User: The target is a bacterial HEPN domain-containing protein: MTENRKTLIEYRLTQARDSIREADVLNQSGMSRRSVMNRLYYAMFYAVLALLQEKEMGTSKHSGAIALFDREYVKTGVFSKQMSKALHRAFELRQKGDYMEEAEVTSDDVAEIRPATEQFVECAEQLLLGSN

The starting nanobody, numbered sequentially rather than by an antibody scheme, is: EVQLVESGGGLVQPGGSLRLSCAASGFTLSKNFMSWVRQAPGKGLEWIGRIGTLGFASYNPSLKSLVTISRDNSKNTLYLQMNSLRAEDTATYYCATSGGGYYSYEFAYWGQGTTVTVSS

Structure prediction before any mutation:
Amino acid sequence: MTENRKTLIEYRLTQARDSIREADVLNQSGMSRRSVMNRLYYAMFYAVLALLQEKEMGTSKHSGAIALFDREYVKTGVFSKQMSKALHRAFELRQKGDYMEEAEVTSDDVAEIRPATEQFVECAEQLLLGSN
Amino acid sequence: EVQLVESGGGLVQPGGSLRLSCAASGFTLSKNFMSWVRQAPGKGLEWIGRIGTLGFASYNPSLKSLVTISRDNSKNTLYLQMNSLRAEDTATYYCATSGGGYYSYEFAYWGQGTTVTVSS
Repeated sequence: MTENRKTLIEYRLTQARDSIREADVLNQSGMSRRSVMNRLYYAMFYAVLALLQEKEMGTSKHSGAIALFDREYVKTGVFSKQMSKALHRAFELRQKGDYMEEAEVTSDDVAEIRPATEQFVECAEQLLLGSN
Repeated sequence: EVQLVESGGGLVQPGGSLRLSCAASGFTLSKNFMSWVRQAPGKGLEWIGRIGTLGFASYNPSLKSLVTISRDNSKNTLYLQMNSLRAEDTATYYCATSGGGYYSYEFAYWGQGTTVTVSS
């Protein structure tokens, strides 16, 4: 395929993995749960951007990208509904954290989203880089 | 009244597979973090894994390749699939809920346990 598309896809997936690593460092360092959730959200969001790049799709808004992802990958059964719910919950928690940081993001929220984020990025990698 | 009842244990040959069940009553299983824990004879408790309310599981790294946690929300039932069983997997297996956060090991409710024996 075009070298530019492949290069950008690989870059976005690297950003996704870096974001997970950043979330883990923040969590282990005792940083705010809002900061951890923000990194988890961006991990999934960068994976969404990689997936949309494969289909030569894009938008300037986060909500638009999430809507395209739901249409192209969730409604088709490629990603589970639970992965979509994890992405949407993380997106919502990122926005709400602007108002009441610790009251809105709990340790349970982080515990829910962290394993979902790992599986989300793994699924994107398998689809886009896939030896399988 | 909150109850957790494990079943599906028994004798299995090395290399075999087994699926354990944990039927929950008195609460909604899918609204709680649920764990599987085991205790080998003469040993302490070993945490196997946990499933969150979105259905994503986390596992003890030493067991990750051998086990899968799942649930059926319509039956309010938690499952533990175990594969490639070895004699060292002989234990009493419990399901439990903390009622607390992800890192809590103070489980408020436990099942009675189901015993798995791996022996030729």

Advisor: Every structure and binding effect described here is computed, not measured.

User: The first round replaces F with Y at position 33, in the binder's CDR1, where F33 rests against the target's D108, A111 and E112. Which way does predicted affinity move?

Advisor: Downward, so the starting sequence remains the working design. The variant cannot be placed reliably on the target. The added hydroxyl may fit poorly there, but no contacts confirm this.

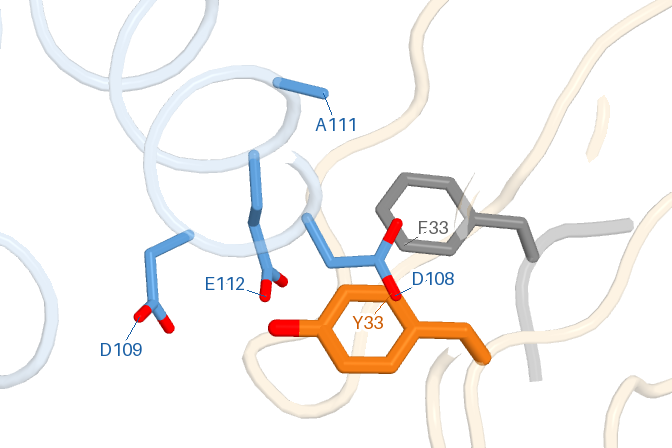
F to Y at position 33, with the old side chain gray, the new one orange, and target D108, D109, A111 and E112 blue. Each close-up shows one of several predicted models, with close polar atoms joined by dashes; only those that persist from model to model count as bonds in the text.

User: In CDR2, F56 lies against target Q82, M83, P115, A116 and Q119. Does F to Y at position 56 reduce predicted affinity?

Advisor: Yes, it reduces it, and F56 stays. No dependable binding arrangement emerges, perhaps because burying a hydroxyl beside methionine, proline and alanine is costly.

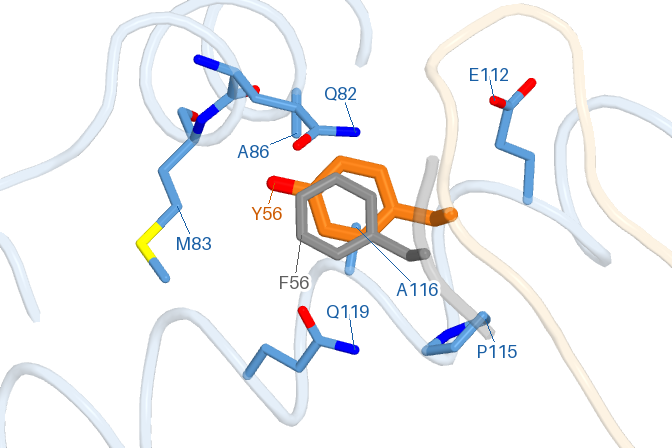
F to Y at position 56, with target Q82, M83, P115, A116 and Q119.

User: The binder's T53 touches target E112 and hydrogen bonds to it through both backbone and side chain. Does T to I at position 53 enhance modelled affinity over the working design?

Advisor: No, it diminishes it, and the placement becomes uncertain. Isoleucine lacks threonine's hydroxyl, so losing that polar contact could contribute.

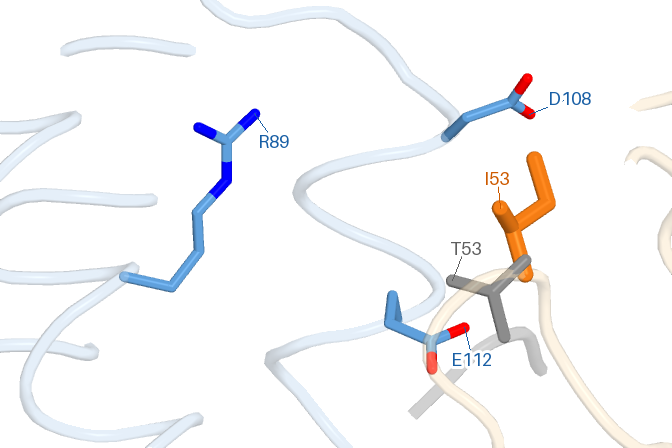
T to I at position 53, with target R89, D108 and E112.

User: Assume A to V at position 57, where the binder's alanine only grazes target P115 and Q119. Is binding predicted to drop?

Advisor: Yes, it is predicted to drop, so A57 stays. There is no trustworthy model of the complex, and the faint original contacts don't explain the loss.

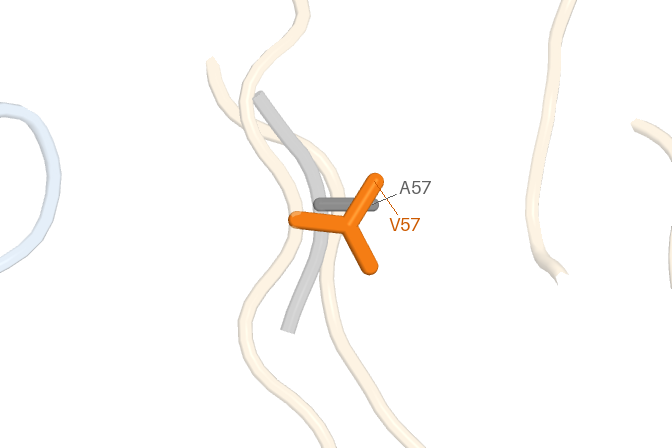
A to V at position 57, with no target residue near enough to draw.

User: G52 in CDR2 just brushes target E112. Would G to A at position 52 be a step backward?

Advisor: No, a predicted step forward, and it joins the working design. A52 sits against E112, suggesting that its methyl group fills a small gap. It may also steady the loop.

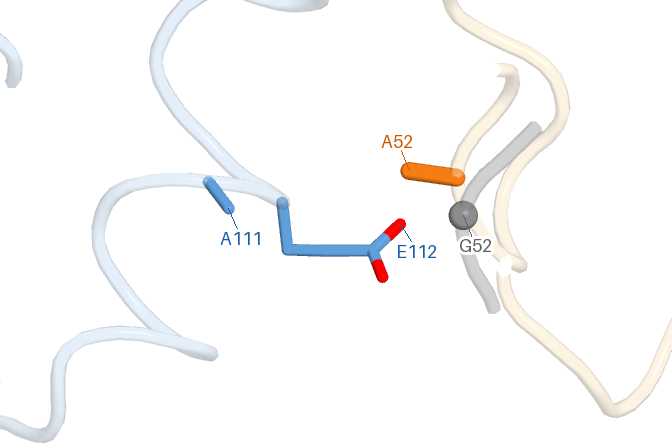
G to A at position 52, with target A111 and E112.

User: This round combines T to K at position 53 with A to P at position 57. T53 hydrogen bonds to target E112, while A57 skims target P115 and Q119. How should the variant rank against the working design?

Advisor: Above it in predicted binding, so both replacements carry forward. K53 keeps only the backbone bond to E112, and P57 lightly touches P115. Lysine may suit the acidic surroundings and proline may stiffen CDR2, but neither can be credited alone.

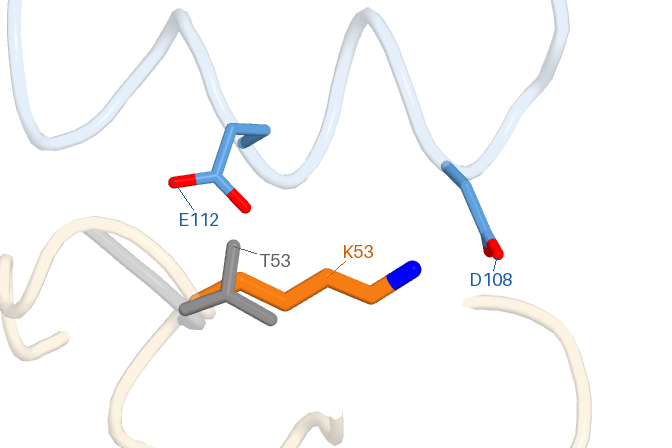
T to K at position 53, with target D108 and E112.

User: With K53 bonded through its backbone to target E112, where does computed affinity go with K to W at position 53?

Advisor: Sharply downward, with no reliable placement, so K53 stays. Together with the isoleucine result, this suggests that hydrophobic side chains suit this acidic patch poorly.

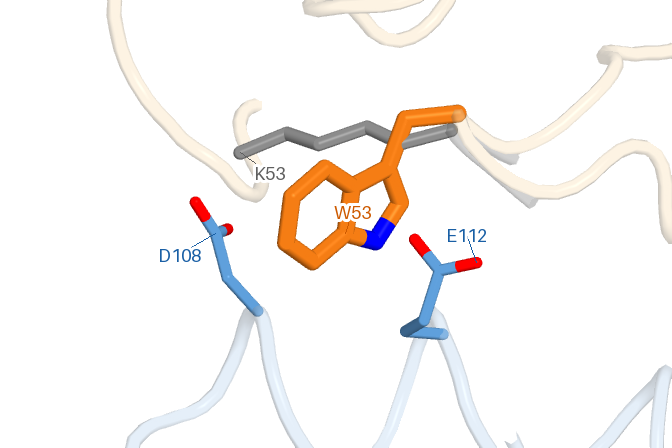
K to W at position 53, overlaid on the earlier design's pose, with target D108 and E112.

User: The binder's A52 rests on target E112. Does reverting it, A to G at position 52, reduce predicted affinity?

Advisor: Yes, greatly, and alanine is retained. Glycine hardly reaches E112, which supports the idea that the methyl supplies useful packing.

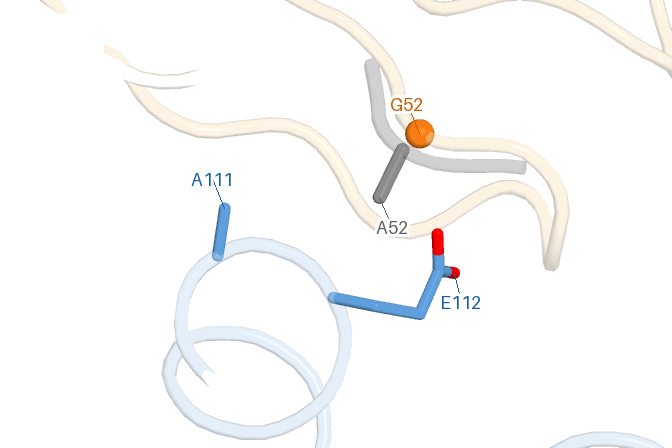
A to G at position 52, with target A111 and E112.

User: L54 in CDR2 nestles against target K85, A86 and E112, and its backbone hydrogen bonds to E112. Does L to Y at position 54 give enhanced affinity?

Advisor: No, predicted affinity is much diminished, so leucine stays. The variant has no convincing bound arrangement. A long, rigid aromatic side chain may not fit where leucine meets these helical residues.

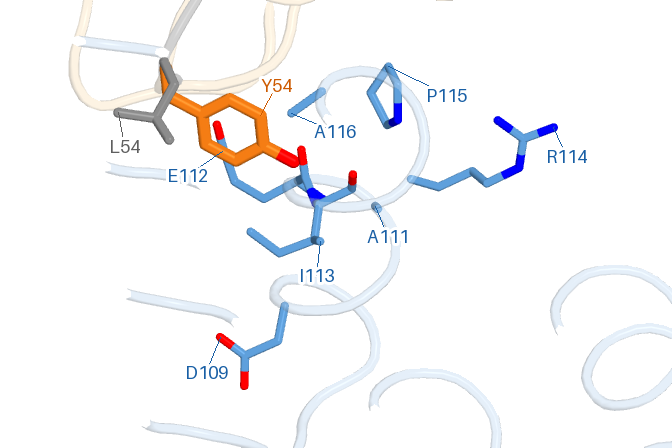
L to Y at position 54, overlaid on the earlier design's pose, with target residues including E112, I113, P115 and A116.

User: Suppose F to Y at position 56 comes with S to G at position 58. F56 covers the target patch around M83 and P115, while S58 grazes P115. Is binding predicted to drop?

Advisor: Yes, steeply, and neither is kept. The complex is too uncertain to read contacts from. Tyrosine was already unfavorable alone in an earlier design; glycine might loosen the loop, but its share is unknown.

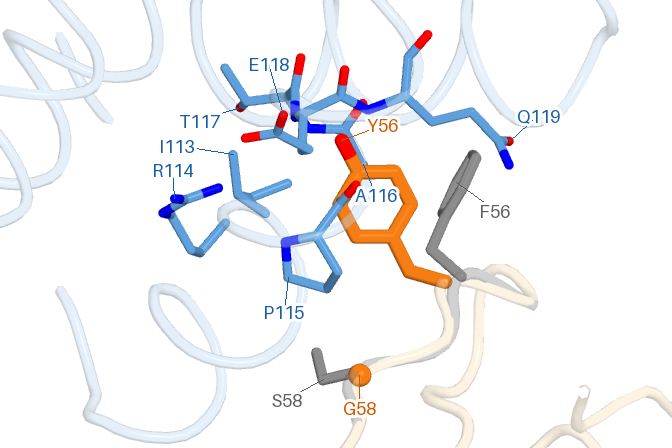
F to Y at position 56 and S to G at position 58, overlaid on the earlier design's pose, with target I113 through Q119.

User: Would F to V at position 56, replacing the ring that contacts target Q82, M83, P115, A116 and Q119, be a step backward?

Advisor: Yes, predicted binding worsens greatly, and no credible placement remains. Valine is hydrophobic but probably too short to span this patch, so F56 stays.

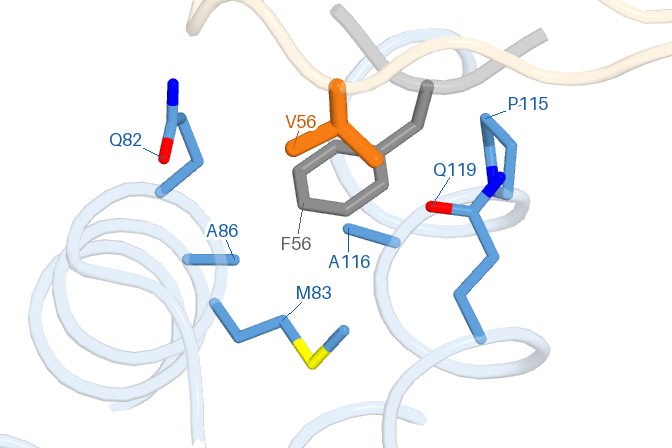
F to V at position 56, with target Q82, M83, A86, P115, A116 and Q119.

User: In CDR3, Y102 leans on target A111. How does Y to S at position 102 rank against the working design?

Advisor: Above it in predicted binding, and serine is adopted. S102 itself only brushes target D108, but the binder's Y103 now lies against target S107 and D108 and makes a backbone hydrogen bond to D108. Removing one bulky ring may let its neighbor settle closer.

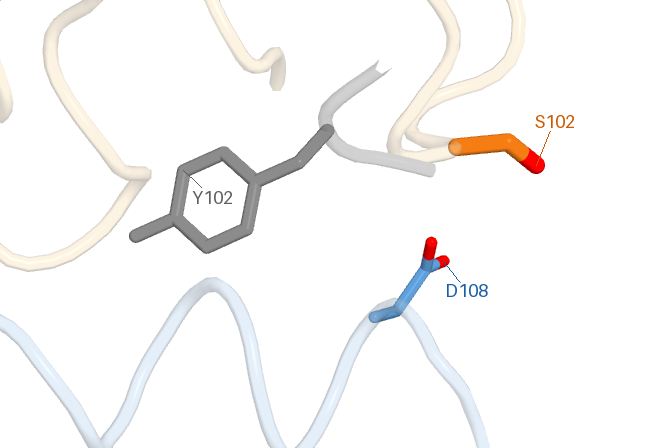
Y to S at position 102, with the old binder overlaid on the new pose, beside target D108.

User: With CDR3 changed, A52 still contacts target E112. Which way does A to G at position 52 move predicted affinity now?

Advisor: Downward, so A52 remains. Glycine again makes only glancing contact with E112, and the new CDR3 apparently cannot compensate.

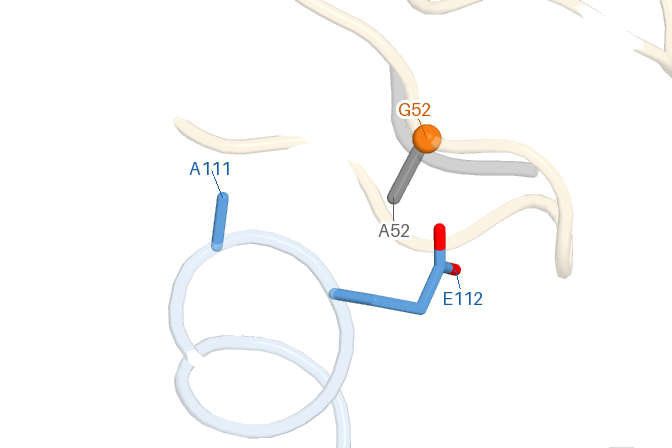
A to G at position 52, beside target A111 and E112.

User: R50 in CDR2 has no consistent contact with the target. Does R to Y at position 50 reduce modelled affinity?

Advisor: No, it raises it, and Y50 enters the working design. It presses against target A111 and hydrogen bonds to that residue's backbone. The binder's S58 also gains packing with target P115, and S102 a hydrogen bond to target D108, although Y103 loses its packing with target S107. Tyrosine plausibly helps by offering both a ring to cover alanine and a hydroxyl to pair with the backbone.

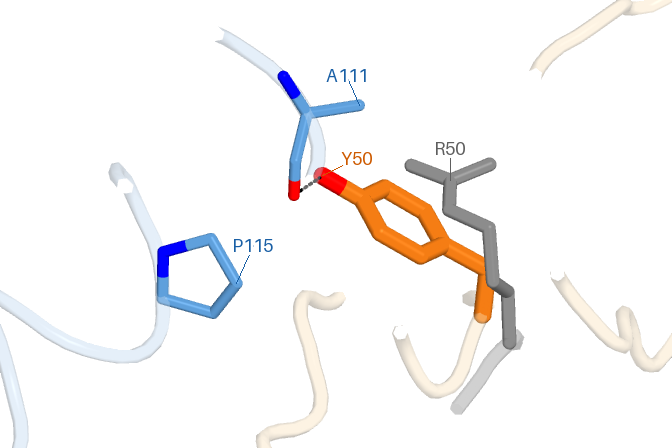
R to Y at position 50, with target A111 and P115.

User: With Y50 present and A52 still against target E112, does A to G at position 52 enhance affinity?

Advisor: No, computed affinity is greatly diminished, and alanine stays. The E112 contact fades again. Glycine is disfavored in every background tried, so the methyl's contribution seems independent of any one neighboring replacement.

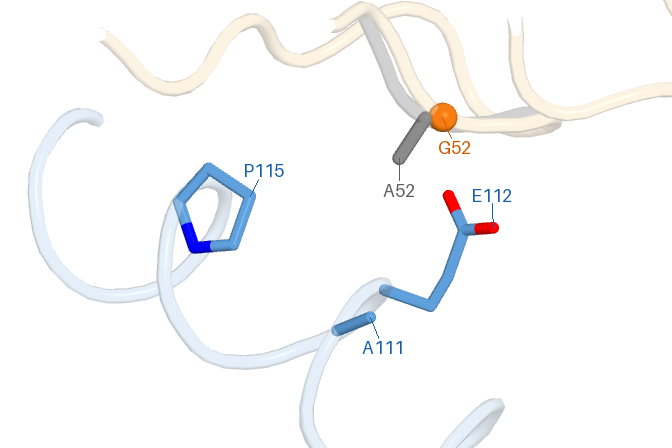
A to G at position 52, with target A111, E112 and P115.

User: Assume S to L at position 58, where the binder's serine now rests on target P115. Is binding predicted to drop?

Advisor: No, it is predicted to stay about level, and the working design keeps S58. Leucine contacts target R114 and P115, the binder's Y50 reaches P115, and its K64 forms a salt bridge with target E118. The contacts don't explain why these additions bring no clear gain.

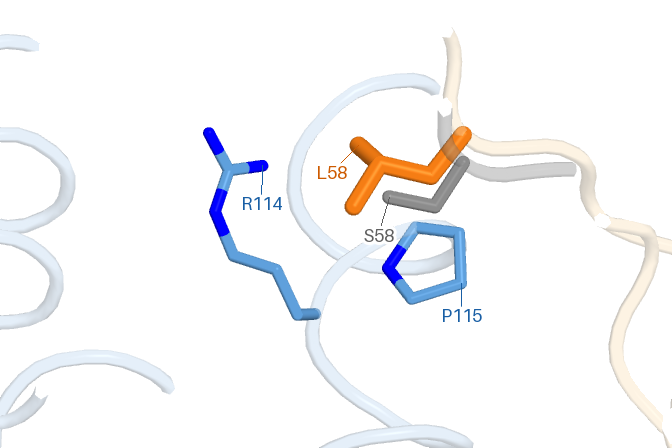
S to L at position 58, with target R114 and P115.

User: L54 still touches target K85, A86 and E112, with its backbone bonded to E112. Would L to H at position 54 set the binder back?

Advisor: Yes, expected binding becomes far worse, with no dependable structure for the complex, so L54 stays. As with tyrosine, a flat, more polar ring seems a poor substitute for leucine's branched hydrocarbon.

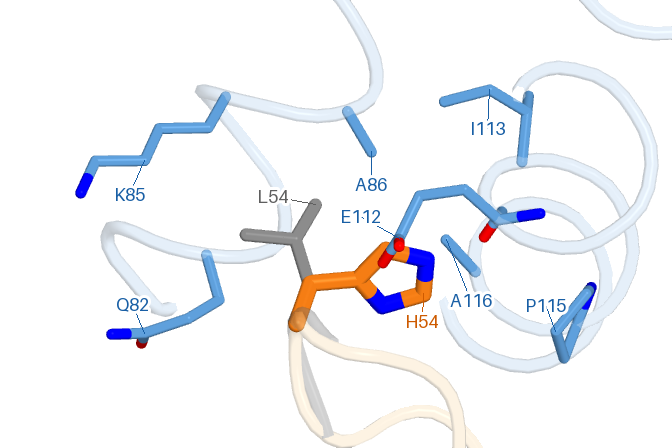
L to H at position 54, overlaid on the earlier design's pose, with target residues including K85, A86 and E112.

User: This round pairs F to W at position 56 with S to A at position 58. F56 contacts target Q82, M83, P115, A116 and Q119, and S58 contacts P115. Where does the variant rank?

Advisor: Far below the working design in predicted binding, so neither is kept. Both new residues retain the same partners, but the binder's L54 loses its packing against target K85. The larger ring may nudge the loop aside, though the two replacements' effects cannot be separated.

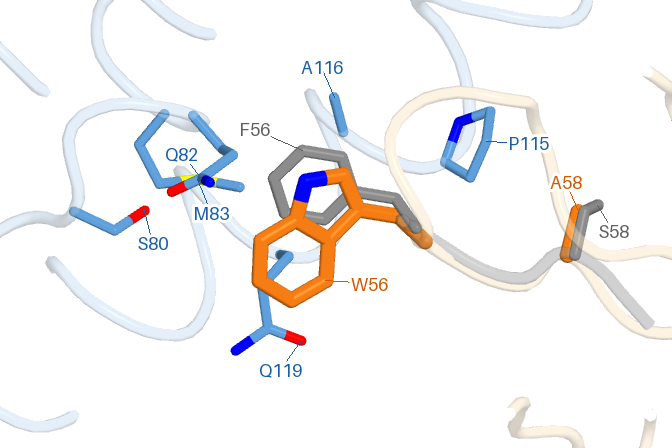
F to W at position 56 and S to A at position 58, with target S80, Q82, M83, P115, A116 and Q119.

User: Which design comes out best overall?

Advisor: The best in predicted binding is: EVQLVESGGGLVQPGGSLRLSCAASGFTLSKNFMSWVRQAPGKGLEWIGYIAKLGFPSYNPSLKSLVTISRDNSKNTLYLQMNSLRAEDTATYYCATSGGGSYSYEFAYWGQGTTVTVSS

It carries R to Y at position 50, G to A at position 52, T to K at position 53, A to P at position 57 and Y to S at position 102. It is predicted to bind far better than the start, and its interface is modelled with confidence.

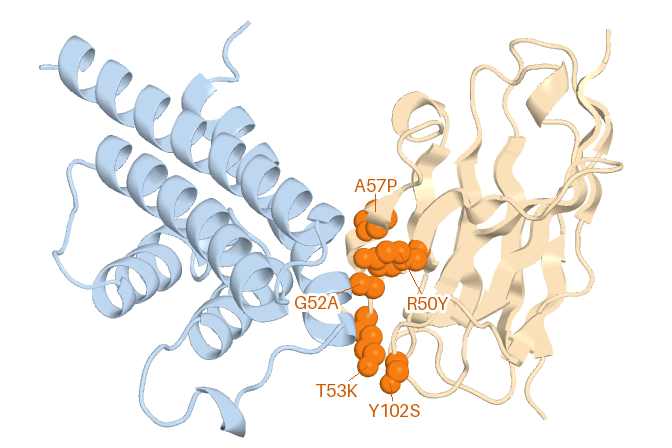
The whole final complex, with the target pale blue, the binder pale orange, and side chains that differ from the start as orange spheres.

User: What does this target want from a binder?

Advisor: The predictions favor a closely fitted CDR2 on a mostly helical site. That means phenylalanine at 56 over the target's M83 and P115 patch, leucine at 54 against its K85, A86 and E112, alanine at 52 against its E112, and tyrosine at 50 on its A111. The binder's backbone at 53 and 54 hydrogen bonds to E112, and K53 and P57 are favored as a pair. Outside CDR2, the predictions favor F33 against target D108, A111 and E112, and a small polar residue at 102 that engages D108 alongside Y103.

They disfavor glycine at 52, isoleucine or tryptophan at 53, polar rings at 54, tyrosine at 33, valine at 57, and every tested departure from phenylalanine at 56. Extra contacts alone, as with leucine at 58, need not improve predicted binding.